# Shaping a minibinder for a Thermaceae helix-turn-helix protein

The target is a helix-turn-helix domain-containing protein from Thermaceae, possibly a single domain of it. Its binding site combines helices and loops from the early and late parts of the chain.

Target sequence: MGNFRYIELSQEEDEQLRAIEQSPHMNKKVRLRSQMIRLSNQRWEMSRIAGYVGCHVRTVGAALNAWVSRKFEGLADRPQKGNRRKLHAEALQFMRDKLAEDRCWN

Starting minibinder, 88 residues: MERLLKLRDELIKAYNEGRYDDGFDIAVEIAKELDRKYGKDRKVNLIIAVMIVNLMEFIRADSEEEKREIIKNLILFTQEAIEHILSQ

Predicted complex (target, then binder):
């Protein structure tokens, strides 16, 4: 959160978030967070985003901060701590590696 | 394509049998197979990203009903990818 005023997205990040936002079976909360991030990338201030989406400005700020901190993992709520940590760690690493790839599309 | 279709059928079976944690593992394998064989296709890559976010949601899911809904959606995304690949 330090010095940012608006989210800056690469072309690939914007296209991925657009696909998530437009996915008909995606969790509504995840779709709304994706929309908030994309609107910030379009230079919408948080108060305008909050008014458009129909939520408190605090909610928008939390979504943008989660993106800055965790990128795509910030779209989901944090995992519940528990006995399943090792089982999911290898899957999480694949997911992180795949979403971190920087691909050029022609 | 044979492995992808087999994995999809296994995912559907796990869903129908209420084995949602098994479904998570199968869906991870589906995402890996899509990436390995079809990862140069732009639409497949976007579907993989959507699937990954759903897998992250599954990890945090608190109820069996939420898990069931996520696995159902992963089946639908898998089928969308298959239909796209076959249309090429």
């Amino acid at each position: 959160m330090g010095n940012f005023r608006y989210i800056e997205l690469s072309q690939e990040e914007d296209e991925q978030l657009r696909a998530i936002e437009q996915s008909p079976h995606m969790n509504k909360k995840v779709r709304l967070r994706s929309q908030m991030i994309r609107l910030s990338n379009q230079r919408w201030e948080m108060s305008r985003i909050a008014g458009y989406v129909g939520c408190h400005v605090r909610t928008v700020g939390a979504a943008l901060n989660a993106w800055v901190s965790r990128k795509f993992e910030g779209l989901a709520d944090r995992p519940q701590k528990g006995n399943r940590r090792k089982l999911h760690a290898e899957a999480l690493q694949f997911m992180r590696d795949k979403l971190a790839e920087d691909r050029c599309w022609n | 394509m044979e492995r992808l279709l087999k994995l999809r059928d296994e995912l559907i079976k796990a869903y129908n049998e209420g084995r949602y944690d098994d479904g998570f593992d199968i869906a991870v394998e589906i995402a890996k197979e899509l990436d390995r064989k079809y990862g140069k296709d732009r639409k497949v890559n976007l579907i993989i990203a959507v699937m990954i976010v759903n897998l992250m949601e599954f990890i945090r899911a608190d109820s069996e009903e939420e898990k069931r809904e996520i696995i159902k959606n992963l089946i639908l995304f898998t089928q969308e990818a298959i239909e796209h690949i076959l249309s090429q």

All structures and binding effects described here are computed, not measured. Each step alters the best design so far, called the reference, and is judged against it. Changes carry forward only when they produce a new reference.

## Binder helices 2 and 3

Step 1. Is this binder improved by L46I?

Prediction: It appears not; modelled binding worsens. Binder Leu46 rests against target Glu15, Gln16 and Ala19, whereas the variant has no reliable bound position. Isoleucine branches closer to the backbone, which may suit this helical site less well.

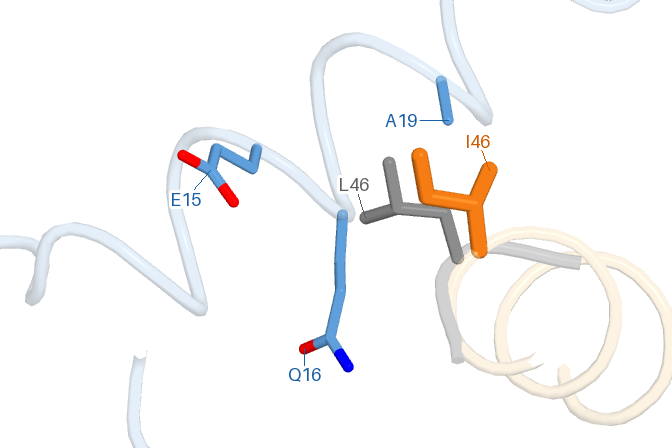
L46I, with the old side chain gray, the new one orange, and target Glu15, Gln16 and Ala19 blue. Only one of the repeated predictions is pictured each time, with dashes for its possible hydrogen bonds; the discussion ignores those that don't recur across predictions.

Step 2. Gain, loss or no change from M56E?

Prediction: A loss. Binder Met56 lies against target Glu73 and Met95, and the variant cannot be placed with confidence. Glutamate probably pays for bringing negative charge beside both an acid and a nonpolar side chain.

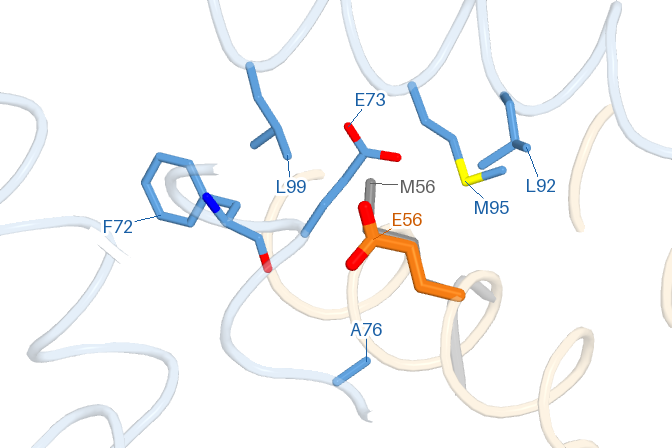
M56E laid onto the reference pose, near target Phe72, Glu73, Leu92 and Met95.

Step 3. What impact does D35Y/R60Y have on binding strength?

Prediction: Computed binding strength decreases. Binder Asp35 forms salt bridges with target Lys98 and Arg103, while binder Arg60 touches target Asp77. The tyrosines remove charges that complement these partners, but the new pose is uncertain and neither change is isolated.

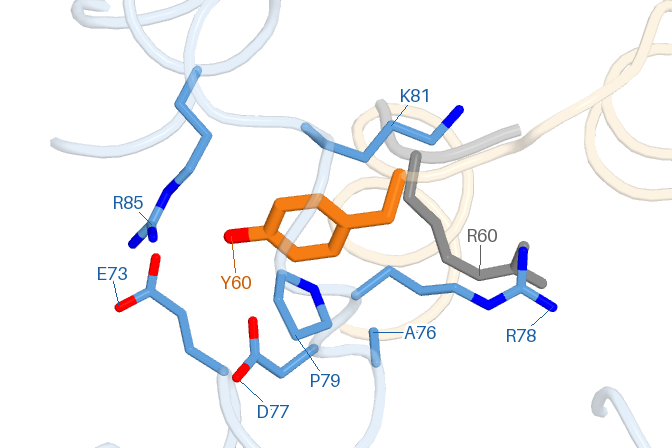
R60Y with target Asp77, Arg78 and Pro79.

Step 4. How does F24L/K32Q/I59V change binding?

Prediction: It erodes modelled binding. Binder Phe24 meets target His88 and Ala91, binder Lys32 meets target Phe94, and binder Ile59 meets target Pro79, His88 and Leu92. Smaller side chains may cover this surface less well, though no dependable pose confirms it.

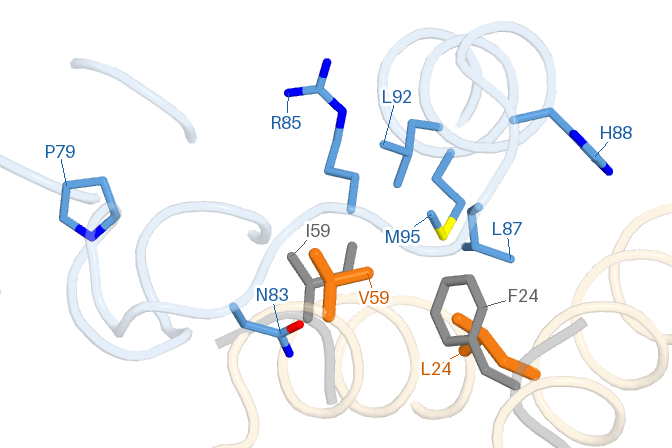
I59V and F24L with target Pro79, His88 and Leu92.

Step 5. Assume N45W/A49Y/V50F is introduced. Is binding predicted to drop?

Prediction: Yes, it is expected to drop. Binder Asn45 hydrogen-bonds to target Lys98, while binder Ala49 and Val50 together fit against target Gln16, Ala19, Ile20 and Met26. The variant's placement is unresolved; three added aromatic side chains may crowd this face.

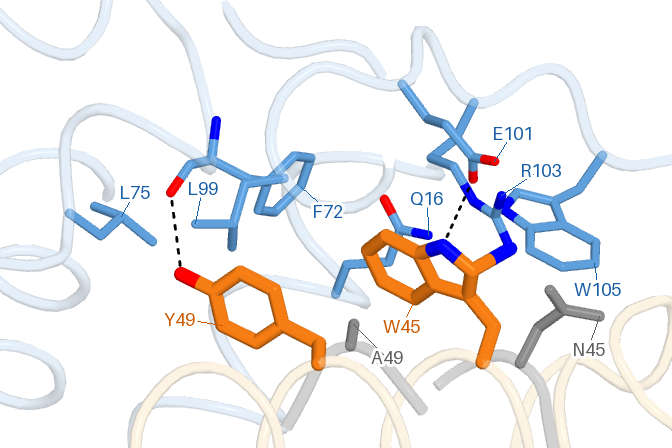
N45W and A49Y with target Gln16, Leu99 and Trp105.

Step 6. How is binding affected by A31L/R42V/N45M?

Prediction: Negatively, in the model. Binder Ala31 touches target Phe94, binder Arg42 pairs with target Glu15, and binder Asn45 bonds to target Lys98. Valine and methionine cannot replace those polar links, a possible cause, although no clear pose emerges.

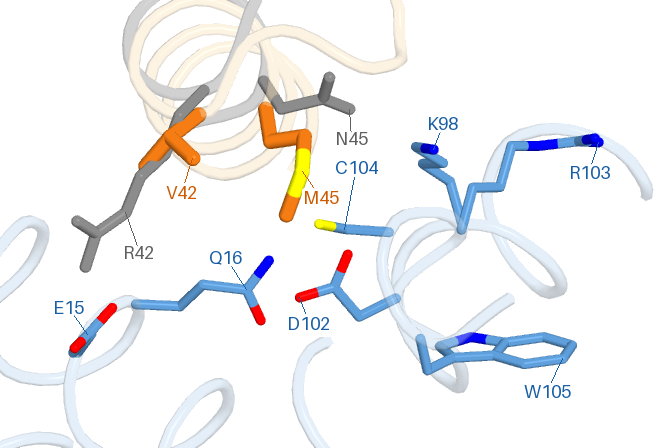
N45M and R42V with target Glu15, Lys98 and Trp105.

Step 7. Is this binder improved by D35Y/V53I?

Prediction: It appears not; computed binding weakens. Tyrosine removes the charge behind binder Asp35's salt bridges, and isoleucine adds bulk where binder Val53 meets target Ile20 and Met26. The bound arrangement is uncertain, and either change could be responsible.

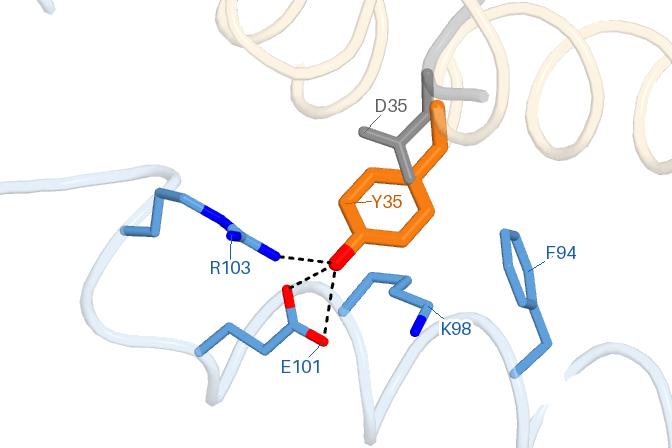
D35Y with target Phe94, Lys98, Glu101 and Arg103.

Step 8. Gain, loss or no change from M56F?

Prediction: A large gain, making this the new reference. Binder Phe56 keeps methionine's contacts with target Glu73 and Met95 and also reaches Phe72 and Leu92. Binder Val53 now touches target Phe72 and Leu75, and binder Glu57 hydrogen-bonds to target Asn27, although binder Asp35 loses its bridge to target Arg103. The ring seems to fill a largely nonpolar pocket, which would also explain glutamate's poor showing.

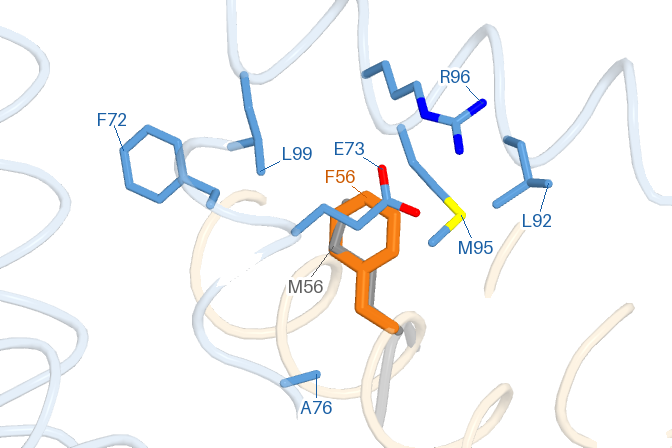
M56F with target Phe72, Glu73, Leu92 and Met95.

## Around target Phe94, Lys98 and Arg103

Step 9. What impact does K32F have on binding strength?

Prediction: Modelled binding strength decreases sharply. Both lysine and phenylalanine touch target Phe94. Binder Asp35 even regains its bridge to target Arg103, and binder Asn45 adds a hydrogen bond to target Glu12. The contacts do not explain this loss.

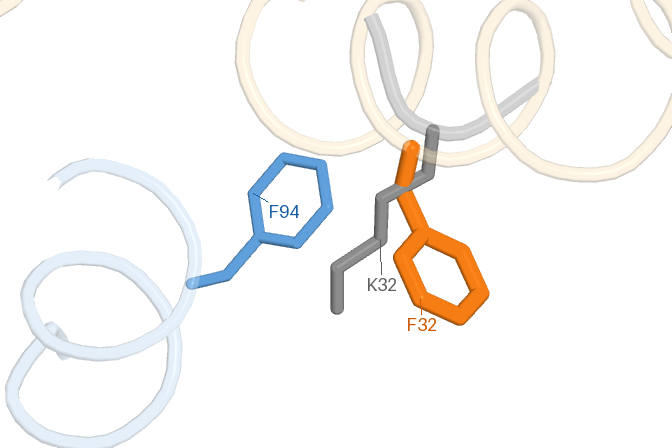
K32F beside target Phe94.

Step 10. Briefly, how does D35I/V50M change binding?

Prediction: It leaves computed binding about as is, so the reference stands. Binder Ile35 gives up the salt bridge to target Lys98 but lies against that residue and Phe94. Binder Met50 keeps target Ala19, Ile20 and Met26 while losing Ser23. Contacts also come and go elsewhere, perhaps cancelling out.

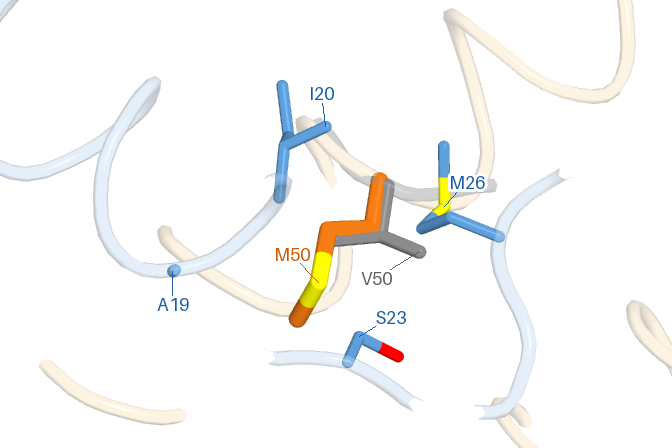
V50M with target Ala19, Ile20, Ser23 and Met26.

Step 11. Assume G39W is introduced. Is binding predicted to drop?

Prediction: No, it is expected to stay roughly level, and the change is not kept. This binder loop residue hydrogen-bonds to target Arg103 through its backbone both before and after, which may be why the side chain matters little.

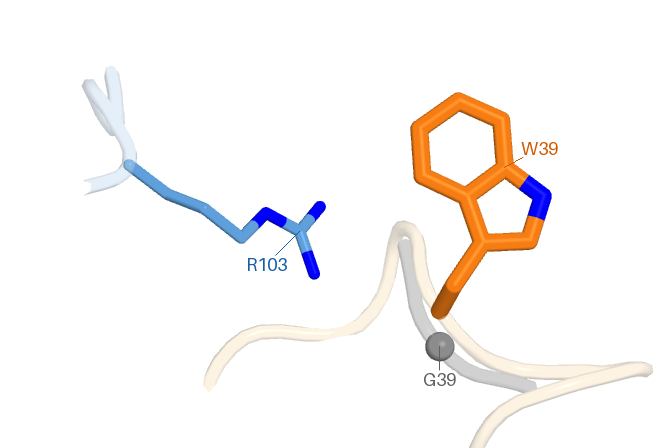
G39W beside target Arg103.

Step 12. How is binding affected by A31Y/V53W/L55I?

Prediction: Very negatively, as modelled. Binder Ala31 and Leu55 touch target Phe94 and Met95 respectively, and binder Val53 nestles among target Ile20, Met26, Phe72 and Leu75. The variant finds no convincing pose. Large rings replacing small side chains may hold the surfaces apart.

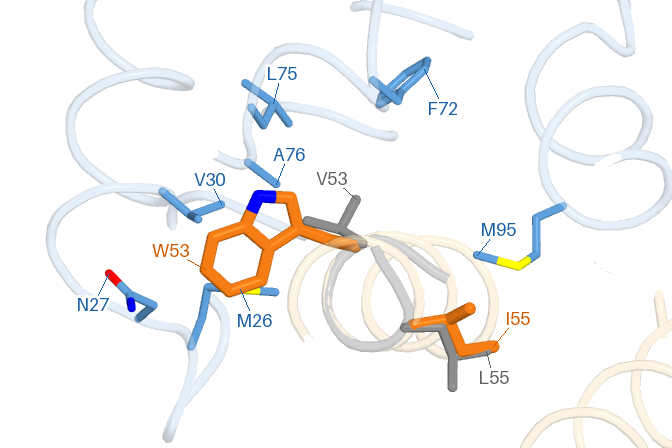
V53W and L55I laid onto the reference pose, near target Met26, Phe72, Leu75 and Met95.

## The His25 loop of the target and the central interface

Step 13. Is this binder improved by N45L/N73K?

Prediction: It appears not; predicted binding worsens greatly. Binder Asn45 hydrogen-bonds to target Lys98, and binder Asn73, on helix 4, to the backbone of target His25. Removing both amides may loosen two separate anchors, but the variant's contacts cannot be established.

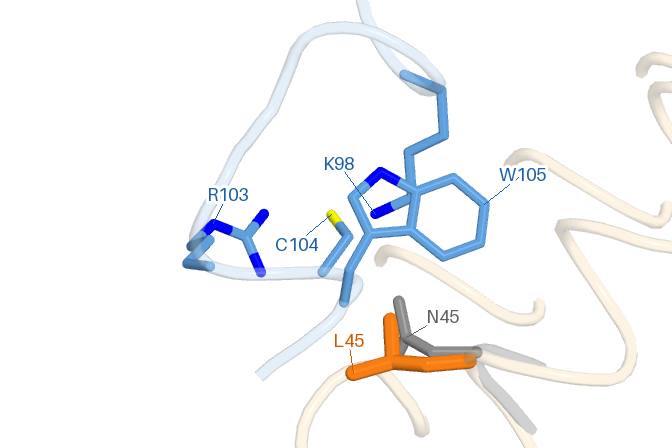
N45L with target Lys98, Arg103 and Trp105.

Step 14. Gain, loss or no change from E57M/R60A/L76D?

Prediction: A gain, and all three changes join the reference. Binder Met57 trades a hydrogen bond with target Asn27 for packing against it, keeping target Val30 and losing Ala76. Binder Ala60 still touches target Asp77 but no longer Pro79, and binder Asp76 stays against target His25. Burying less charge at binder positions 57 and 60 may help, but no change can be credited alone.

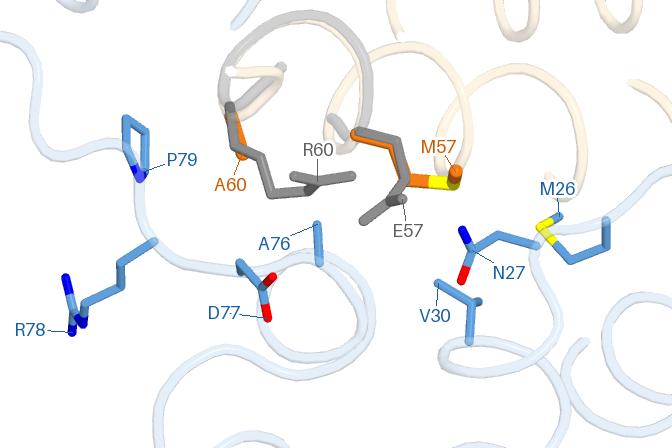
E57M and R60A with target Asn27, Val30, Asp77 and Pro79.

Step 15. What impact does D35N/F77D have on binding strength?

Prediction: Computed binding strength increases, giving a new reference. Binder Asn35 replaces the salt bridge to target Lys98 with a hydrogen bond and removes a negative charge near target Glu101. Binder Asp77 keeps target His25 but loses Ser23, which binder Val50 now touches, and binder Asn54 gains a hydrogen bond to the target His25 backbone. Reduced repulsion or a better-seated loop could each contribute.

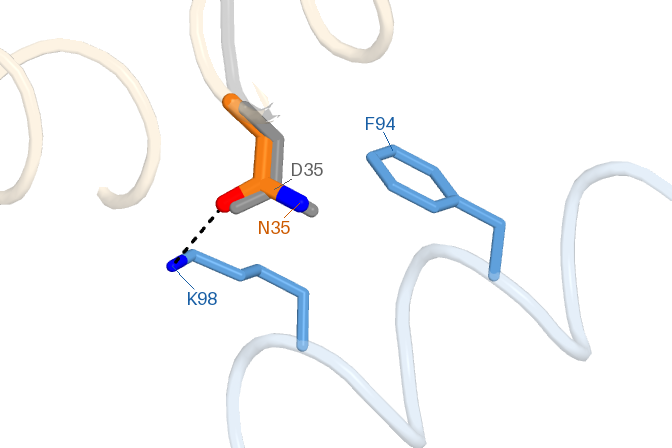
D35N with target Phe94 and Lys98.

Step 16. In short, how does I52E change binding?

Prediction: It erodes expected binding. Binder Glu52 touches target Met95, Lys98 and Leu99, just as isoleucine does, yet forms no salt bridge with the lysine. Its charge probably loses contact with water and gets little in return.

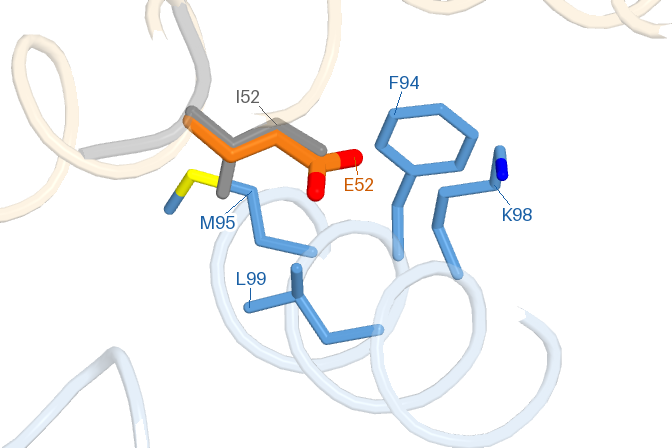
I52E with target Met95, Lys98 and Leu99.

Step 17. Assume L55M/F56K/D76S is introduced. Is binding predicted to drop?

Prediction: Yes, it is predicted to fall steeply. Binder Leu55 and Asp76 touch target Met95 and His25 respectively, while binder Phe56 sits among target Phe72, Glu73, Leu92 and Met95. The variant has no trustworthy pose. Given step 2, charge at position 56 is the likeliest cause, though it is not isolated here.

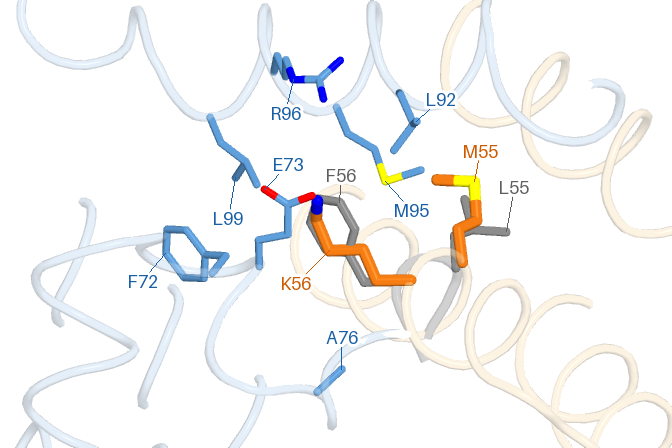
F56K and L55M with target Phe72, Glu73, Leu92 and Met95.

Step 18. How is binding affected by A31G/V53F?

Prediction: Modelled binding suffers badly. Binder Gly31 only grazes target Phe94. Binder Phe53 reaches target Val30 and Ala76, but both it and binder Phe56 lose target Phe72, and binder Asn54 loses its bond to target His25. The ring may displace its neighbours, or glycine may destabilize helix 2.

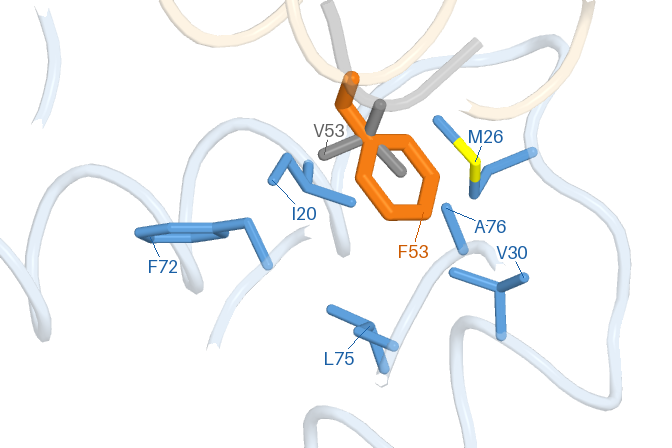
V53F with target Ile20, Met26, Val30, Phe72 and Leu75.

Step 19. Is this binder improved by M57E/A61S/D77S?

Prediction: It appears not; computed binding hardly changes, and the reference stays. Binder Glu57 regains its hydrogen bond to target Asn27 and adds one to the backbone of target Asp77, but sits near that residue's like charge. Binder Ser61 loses alanine's backbone bond to target Arg84, and binder Ser77 scarcely reaches target His25. These effects may offset one another.

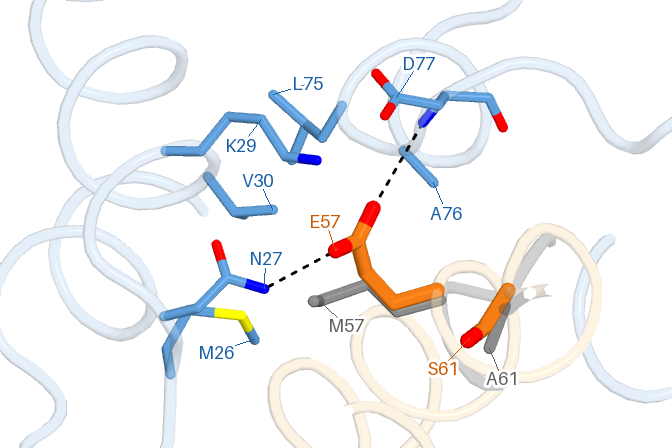
M57E and A61S with target Asn27, Val30, Ala76 and Asp77.

## The whole interface

The best design comes from step 15. It carries D35N/M56F/E57M/R60A/L76D/F77D and is predicted to bind far better than the start, with a confidently modelled interface.

Final sequence: MERLLKLRDELIKAYNEGRYDDGFDIAVEIAKELNRKYGKDRKVNLIIAVMIVNLFMFIAADSEEEKREIIKNLIDDTQEAIEHILSQ

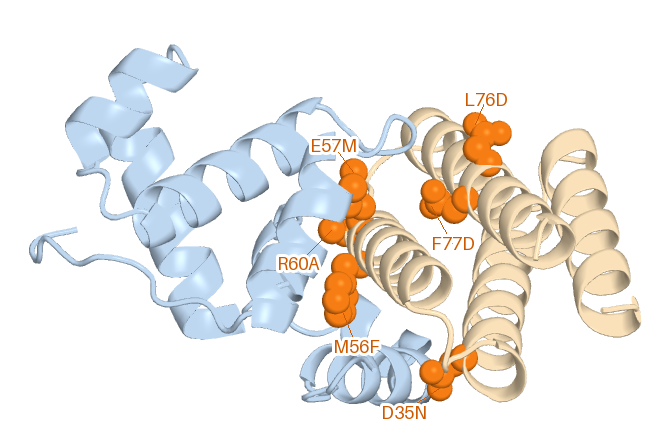
The final complex, with the target pale blue, the binder pale orange and side chains that differ from the start as orange spheres.

The predictions favor a nonpolar core on binder helix 3. Phe56, facing target Phe72, Leu92 and Met95, is the only change shown to help by itself. Around it they favor leucine at 46, a hydrophobic residue at 52 and a compact valine at 53, although larger residues at 53 are tested only alongside other changes. On helix 2, Phe24, Val28, Ala31 and Lys32 cover target His88, Ala91 and Phe94.

Around this core, the favored design uses neutral hydrogen-bonding groups: binder Asn35 and Asn45 hold target Lys98, and binder Asn54 and Asn73 hold the backbone of target His25. Binder Arg42 adds a salt bridge to target Glu15, while binder positions 39, 57 and 77 seem more tolerant.

The predictions argue against charge at binder positions 52 and 56, isoleucine at 46 and phenylalanine at 32. Less certainly, since the evidence comes from combined changes, they also disfavor enlarging Val53, replacing Ala31 or Asn45, and placing tyrosine at 35.